Designing a minibinder against a Streptomyces ferric uptake regulator family protein

The target was a ferric uptake regulator family protein from Streptomyces. Its site was formed by helices and a short loop, with many arginines alongside tyrosine, histidine and leucine side chains.

Target sequence: MITPPRWGCAEWRRENLLAAISEQGGEWTVGRVKQIYRRWLRRHIYRHTIRLDLARLHRDGHLDRHGDGTPRRFYTLRQEGATS

The starting design was a minibinder of 69 residues with three helices.

Starting sequence: SKALLNAVDNAQSDYANSVMEQVMGGVPEEDGEDGDAEERAALAAASPEFLERFERMTRLFDEMRDALQ

The predicted pose of the binder on its target:
Amino acid sequence: MITPPRWGCAEWRRENLLAAISEQGGEWTVGRVKQIYRRWLRRHIYRHTIRLDLARLHRDGHLDRHGDGTPRRFYTLRQEGATS
Amino acid sequence: SKALLNAVDNAQSDYANSVMEQVMGGVPEEDGEDGDAEERAALAAASPEFLERFERMTRLFDEMRDALQ
């Protein structure tokens, strides 16, 4: 059965977020993530929790963090296999 | 170990979102703002005991994560 049985589960939420980032590409801010979560989920996911989701994806090596020292912090999909 | 690490992270996410809902529930969310400052202010305004409990739970989650690694 291919229903989204665990849309409220944080693990499933992060998997769907990574899939969306991979499909759409581009720059992902907390605000952009909040918009997509609002479409998918029936409860509000606050910014602190969104940061935890993005931090986990970054810790796992899926995302790169950008915008250090600027007012606009965002993530992009990490390109594996950067060669030297 | 990965399944347990996921369980810890999932529990922390649910806990943190529940806390924010409790302290922010009557405050409209704003787009494009520094929402972190807003959330921190709401925690600080709730009470010293509530903030201390939130910080203690955060440390507990960190300890659980460390024990799994």
């Amino acid at each position: 059965m291919i229903t989204p049985p665990r849309w409220g589960c944080a693990e499933w939420r992060r998997e769907n977020l990574l899939a969306a980032i991979s499909e759409q590409g581009g720059e992902w801010t907390v605000g952009r993530v909040k918009q997509i979560y609002r479409r998918w989920l029936r409860r509000h996911i606050y910014r602190h929790t969104i940061r935890l989701d993005l931090a986990r994806l970054h810790r796992d090596g899926h995302l790169d963090r950008h915008g250090d020292g600027t007012p606009r912090r965002f993530y992009t999909l990490r390109q594996e296999g950067a060669t030297s | 170990s990965k399944a347990l690490l996921n369980a810890v992270d999932n529990a922390q996410s649910d806990y943190a979102n529940s806390v924010m809902e409790q302290v922010m529930g009557g405050v409209p969310e704003e787009d494009g703002e520094d929402g972190d400052a807003e959330e921190r202010a709401a925690l600080a305004a709730a009470s010293p005991e509530f903030l201390e409990r939130f910080e203690r739970m955060t440390r507990l989650f960190d300890e659980m994560r460390d024990a799994l690694q």

Every structure and binding outcome here was computed, and none was measured in an experiment. A script chose the substitutions, and each mutant was built from and compared with the best design so far, called the parent.

Mutant 1. Under N17A, predicted binding to the target was worse. In the parent, Asn17 on helix 1 hydrogen-bonded to the backbone of target His44 and Tyr46, bonded to Thr49, and packed against Ile45 and Thr49. The mutant could not be placed reliably on the target, plausibly because alanine lacks the amide that held this loop.

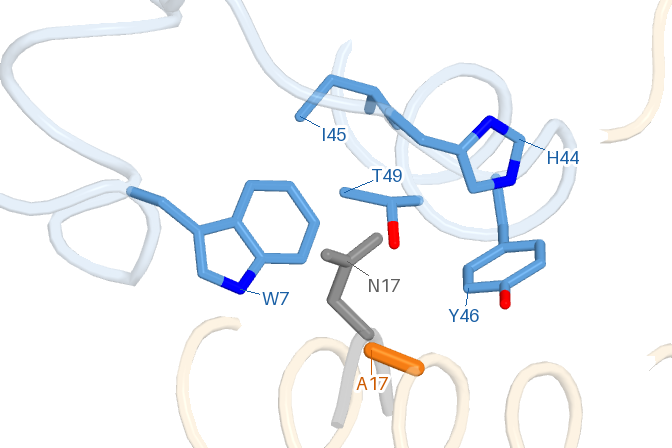
N17A near target His44, Tyr46 and Thr49, with the old side chain gray, the new one orange and target residues blue. Each close-up shows one of several predicted models, with close polar atoms joined by dashes; some don't hold up in repeat predictions, and the text doesn't count them.

Mutant 2. With the binder carrying N10Q, predicted affinity held roughly steady. Asn10 on helix 1 had rested against target Ala10 and hydrogen-bonded to the backbone of Glu11. The longer glutamine bonded to the backbone of target Gly8 and Ala10 instead, while binder Asn17 lost its bonds to His44 and Tyr46. The parent was kept.

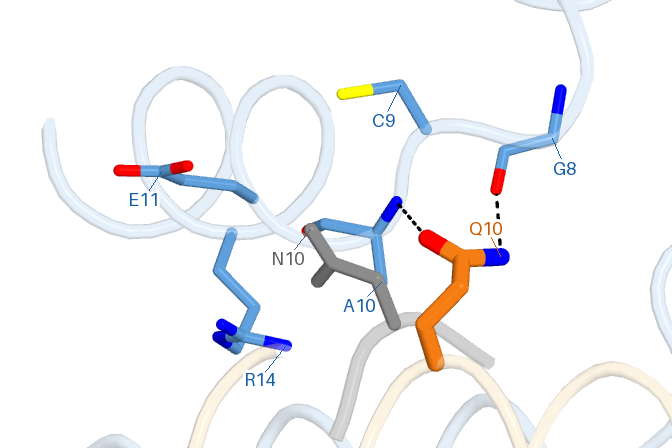
N10Q beside target Gly8, Ala10 and Glu11.

Mutant 3. Once S13R was introduced, the modelled interaction weakened sharply. Ser13 on helix 1 had only grazed target Ala10, Arg13, Thr49, Leu52 and Asp53. No trustworthy complex emerged with arginine, which probably needed more room than those neighbours left.

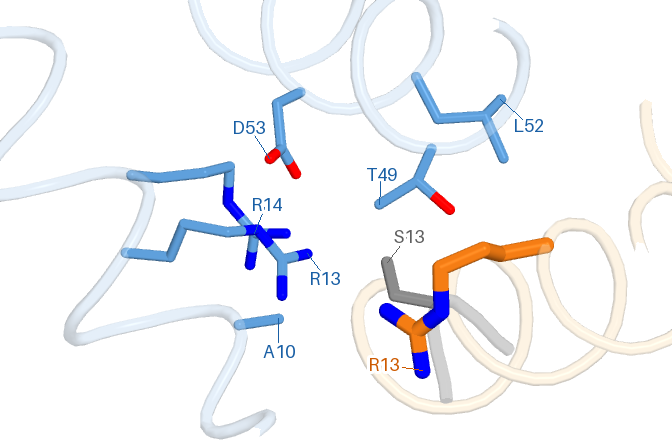
S13R among target Ala10, Arg13, Thr49, Leu52 and Asp53.

Mutant 4. Relative to the parent, S13D made the predicted interaction weaker. Aspartate could in principle pair with target Arg13, yet the binder's placement became uncertain. Since both charges fared worse than serine, the position seemed to prefer a small, neutral side chain.

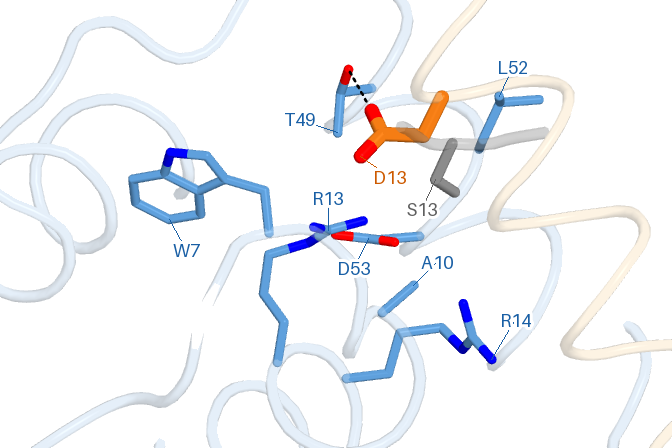
S13D among target Arg13, Arg14, Thr49 and Asp53.

Mutant 5. The comparison of N10L+R65K with the parent predicted far worse binding. Leucine removed the amide that binder Asn10 had offered to the backbone of target Glu11, while lysine on helix 3 preserved the positive charge that had sat near target Arg59. With no dependable structure and neither substitution tested alone, the cause stayed open.

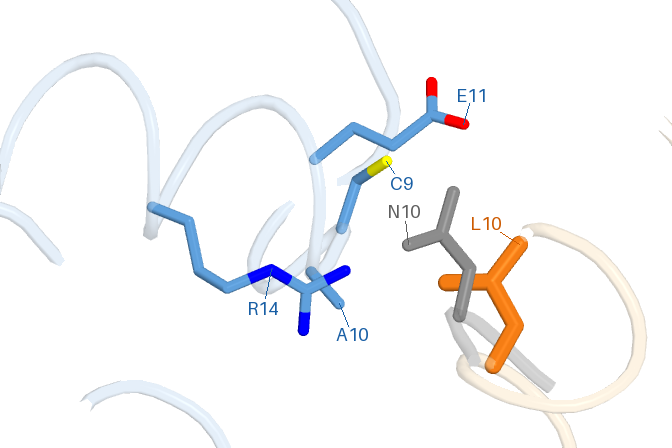
N10L beside target Ala10, Glu11 and Arg14.

Mutant 6. S13L+E29D was predicted to reduce affinity. Glu29, in the binder's loop, had formed a salt bridge with target Lys34 and leaned on Tyr46. Aspartate shortened its reach, and leucine added bulk at the closely surrounded position 13. Either might have hurt, but the complex was too uncertain to tell.

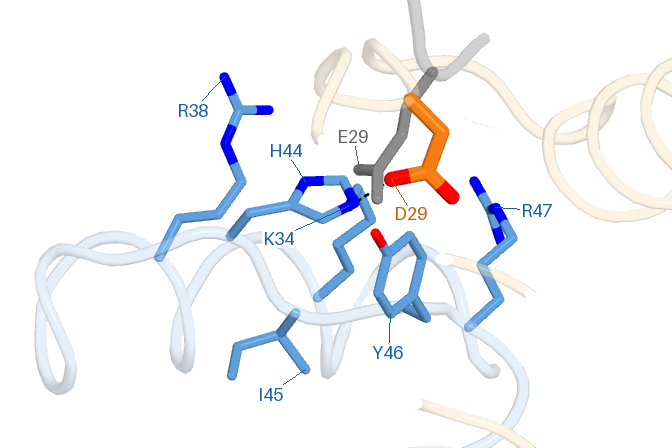
E29D near target Lys34, Arg38 and Tyr46.

Mutant 7. Under A16T, computed binding was better. Ala16 on helix 1 had touched target His48, and threonine kept that contact while also reaching Leu52. Its branched side chain apparently filled spare room, outweighing the lost packing of binder Asp36 against target Arg51. This mutant became the parent.

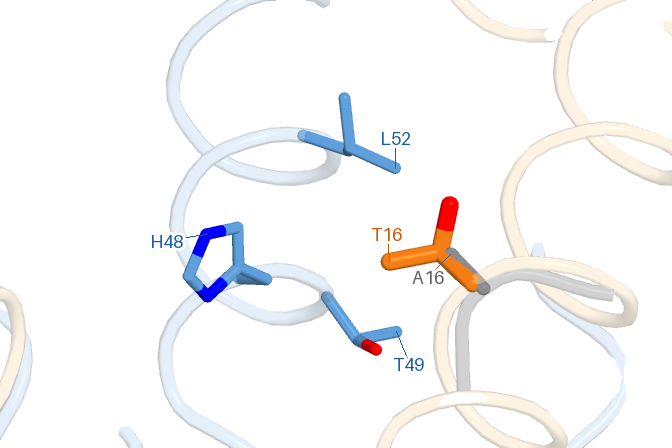
A16T beside target His48, Thr49 and Leu52.

Mutant 8. When the binder carried G35W, its predicted affinity fell steeply. Gly35 on helix 2 had just brushed target Arg47, and the mutant had no convincing bound arrangement. Tryptophan may have crowded the interface, or the backbone may have needed glycine's flexibility.

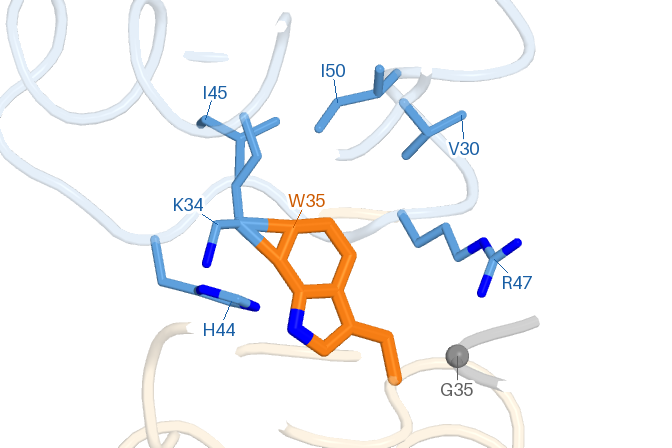
G35W near target Val30, Lys34 and Arg47.

Mutant 9. Once K2E was introduced, the modelled interaction weakened. Lys2, early in helix 1, had made marginal contact with target Arg56. Despite its complementary charge, glutamate found no lasting partner. Farther away, binder Met20 lost its packing with target His48, and binder Glu29 its salt bridge with Lys34, for no evident reason.

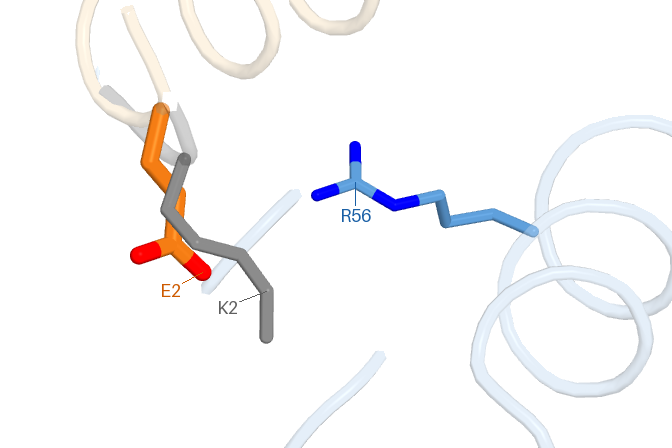
K2E near target Arg56.

Mutant 10. Relative to the parent, Q12V+S13M made the predicted interaction much weaker. On helix 1 of this parent, Gln12 lay against target Leu52 and Ser13 hydrogen-bonded to target Arg13. The mutant gave no reliable complex. Losing the serine hydroxyl and adding bulk would fit the earlier results at position 13, although valine, a poorer helix former than glutamine, may have contributed.

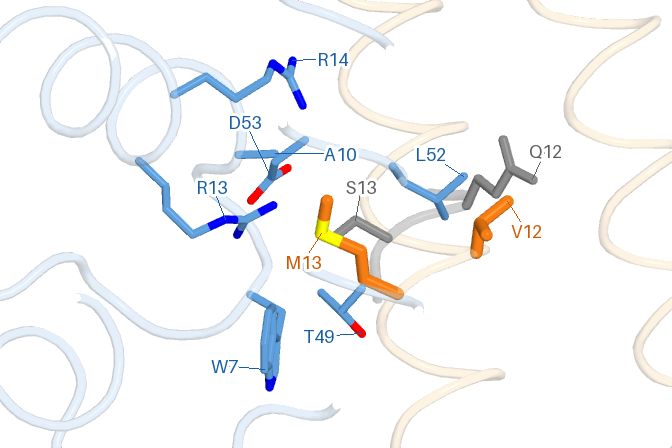
Q12V+S13M near target Arg13, Thr49 and Leu52.

Mutant 11. Set against the parent, M24Y came out worse in predicted binding. Tyrosine packed against target Tyr46, as Met24 on helix 1 had. Binder Glu30 and Asp34 gained contacts, but Thr16 lost target Leu52, and Asn17 lost His44 and Ile45. The larger ring may have shifted helix 1 away from those partners.

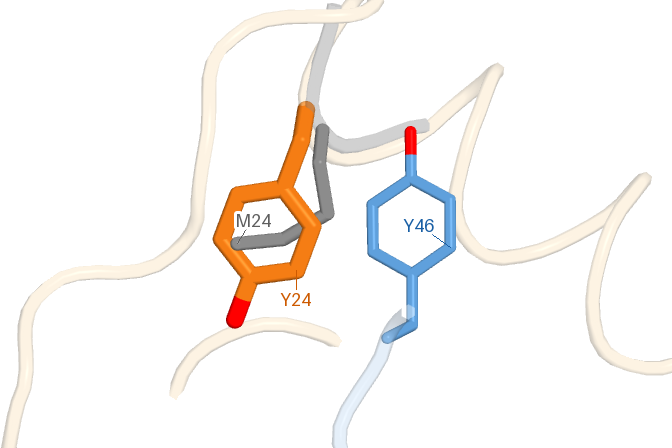
M24Y beside target Tyr46.

Mutant 12. G25A was predicted to enhance affinity. Neither residue at this loop position contacted the target steadily. Farther along, the backbone of binder Glu33 gained hydrogen bonds to target Thr29 and Gly31, and that of binder Gly35 gained one to Arg47, while binder Phe54 lost contact with His48. Alanine, being less flexible, may have settled the loop. This mutant became the parent, carrying A16T+G25A.

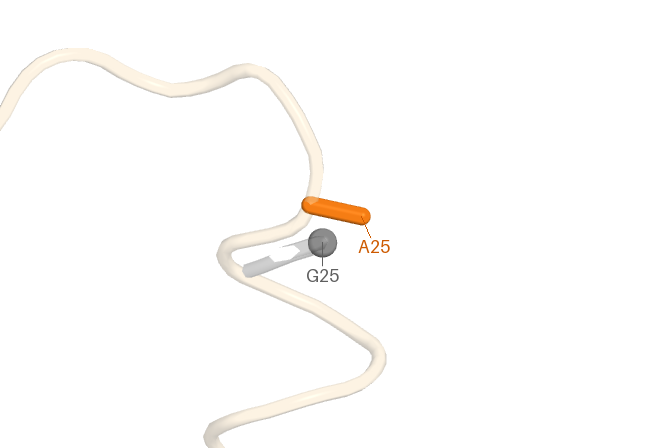
G25A, with no target residue close enough to draw.

Mutant 13. Under F50L, modelled binding was worse. Neither phenylalanine nor leucine at this helix 3 position engaged the target. Binder Thr16, Asp36 and Phe54 gained contacts, but Glu33 lost its backbone bonds to target Thr29 and Gly31, and Asp36 its packing against Arg47. The smaller side chain perhaps disturbed the binder's internal packing.

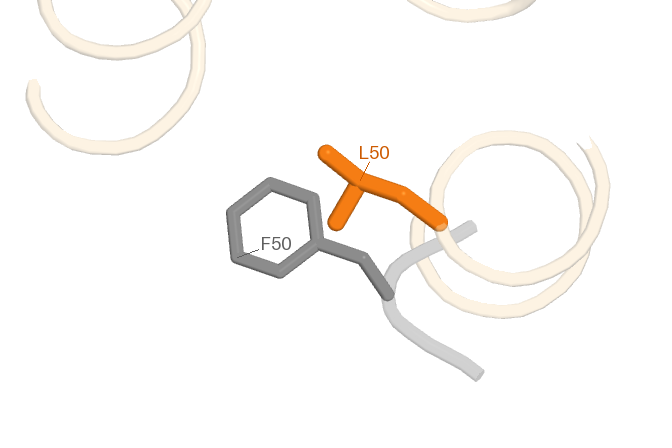
F50L, with no target residue near enough to show.

Mutant 14. With N17F+E29Q in the binder, expected affinity fell. Phe17 packed against target Trp7 and Ile45 but made none of asparagine's hydrogen bonds. Neutral Gln29 rested on target His44 and Tyr46, giving up the salt bridge to Lys34 and a hydrogen bond to His44. New polar contacts from binder Asn10 and Glu21 apparently did not compensate.

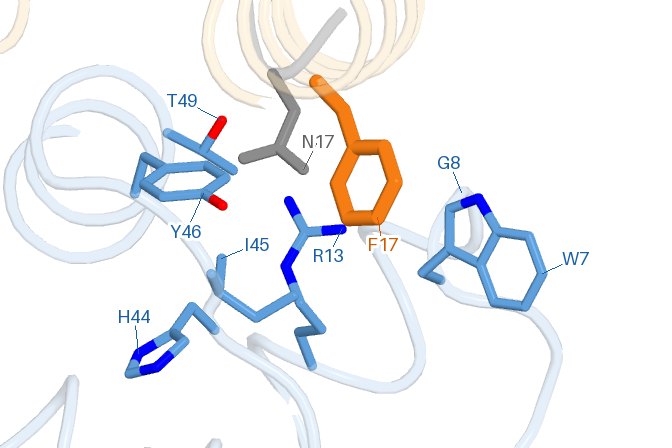
N17F near target Trp7, Ile45 and Thr49.

Mutant 15. Once N17Y was introduced, the computed interaction weakened greatly. Tyrosine hydrogen-bonded to target Arg43 and packed against Arg43 and Tyr46, but the network with the loop backbone and Thr49 was gone. Together with the alanine result, this suggested that the position needed a compact amide able to both donate and accept hydrogen bonds.

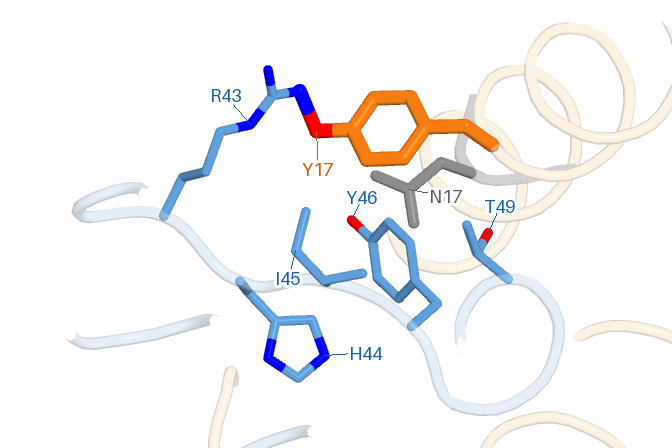
N17Y near target Arg43, Tyr46 and Thr49.

Mutant 16. Relative to the parent, R40L made predicted binding weaker. Arg40 on helix 2 had scarcely reached target His48, whereas leucine packed against it, as did binder Glu39. These added contacts did not explain the decline.

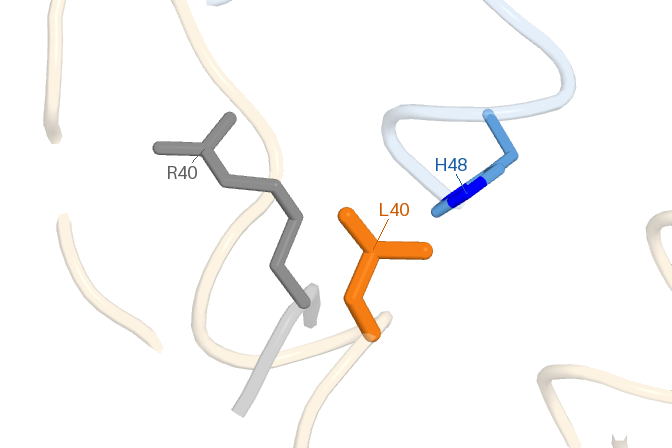
R40L beside target His48.

Mutant 17. The comparison of E30R+E38V with the parent predicted better binding. The backbone of Glu30 in the binder's loop had hydrogen-bonded to target Arg47. Arg30 made no stable contact, nor did position 38 on helix 2 before or after. Binder Asp36 gained a salt bridge with target Arg47, and Asn10 a hydrogen bond to Arg14, while binder Glu29, Gly32 and Glu33 lost hydrogen bonds. The benefit seemed indirect and could not be assigned to either substitution. Both were kept.

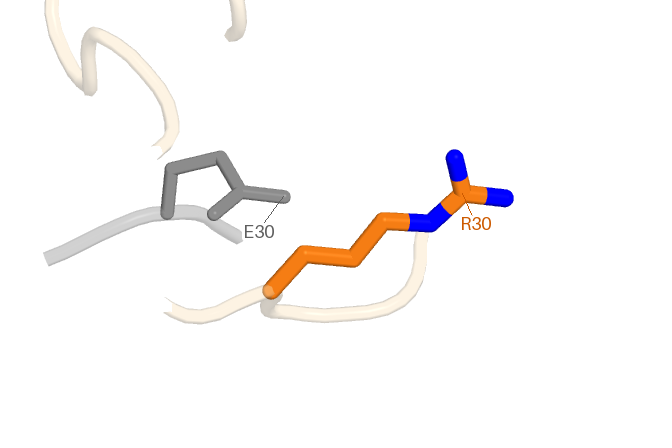
E30R, with the old binder laid onto the new pose and no target residue close enough to draw.

The best design overall was mutant 17, which carried A16T+G25A+E30R+E38V. It was predicted to bind far better than the starting design, and its interface was modelled with confidence.

Final sequence: SKALLNAVDNAQSDYTNSVMEQVMAGVPERDGEDGDAVERAALAAASPEFLERFERMTRLFDEMRDALQ

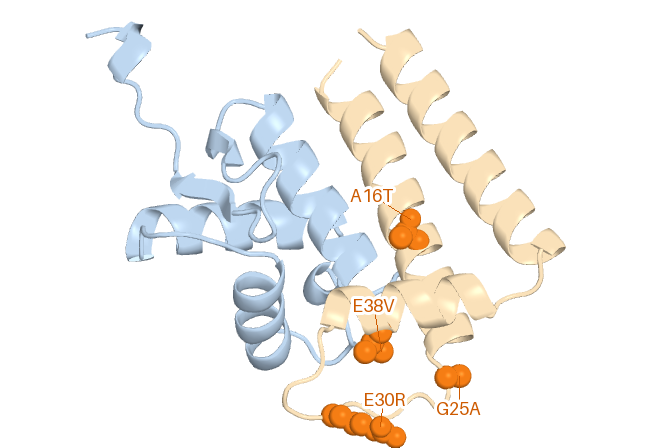
The final complex, with the target pale blue, the binder pale orange and side chains that differ from the start as orange spheres.

The predictions favored a binder whose first helix carried most of the interface. At its center were a small, neutral Ser13 bonded to target Arg13, a modestly branched Thr16 against target His48 and Leu52, and the Asn17 amide holding Thr49 and the backbone of His44 and Tyr46. Binder Met20, Glu21 and Met24 packed around target Tyr46, while the polar Asn10 reached target Arg14.

Acidic binder residues met the target's arginines in the final model: Asp9 paired with Arg56 and Arg59, Glu29 with Arg38, and Asp36 with Arg47 and Arg51. Binder Glu39 added hydrogen bonds to target Arg47 and His48. Away from direct contact, the predictions favored Ala25, Phe50, and Arg30 together with Val38.

They disfavored bulk or charge at binder position 13, alanine or aromatic rings at 17, tyrosine at 24 and tryptophan at 35. Glutamate at 2 and leucine at 40 also lowered predicted binding, so a complementary charge or an extra hydrophobic contact was not enough by itself.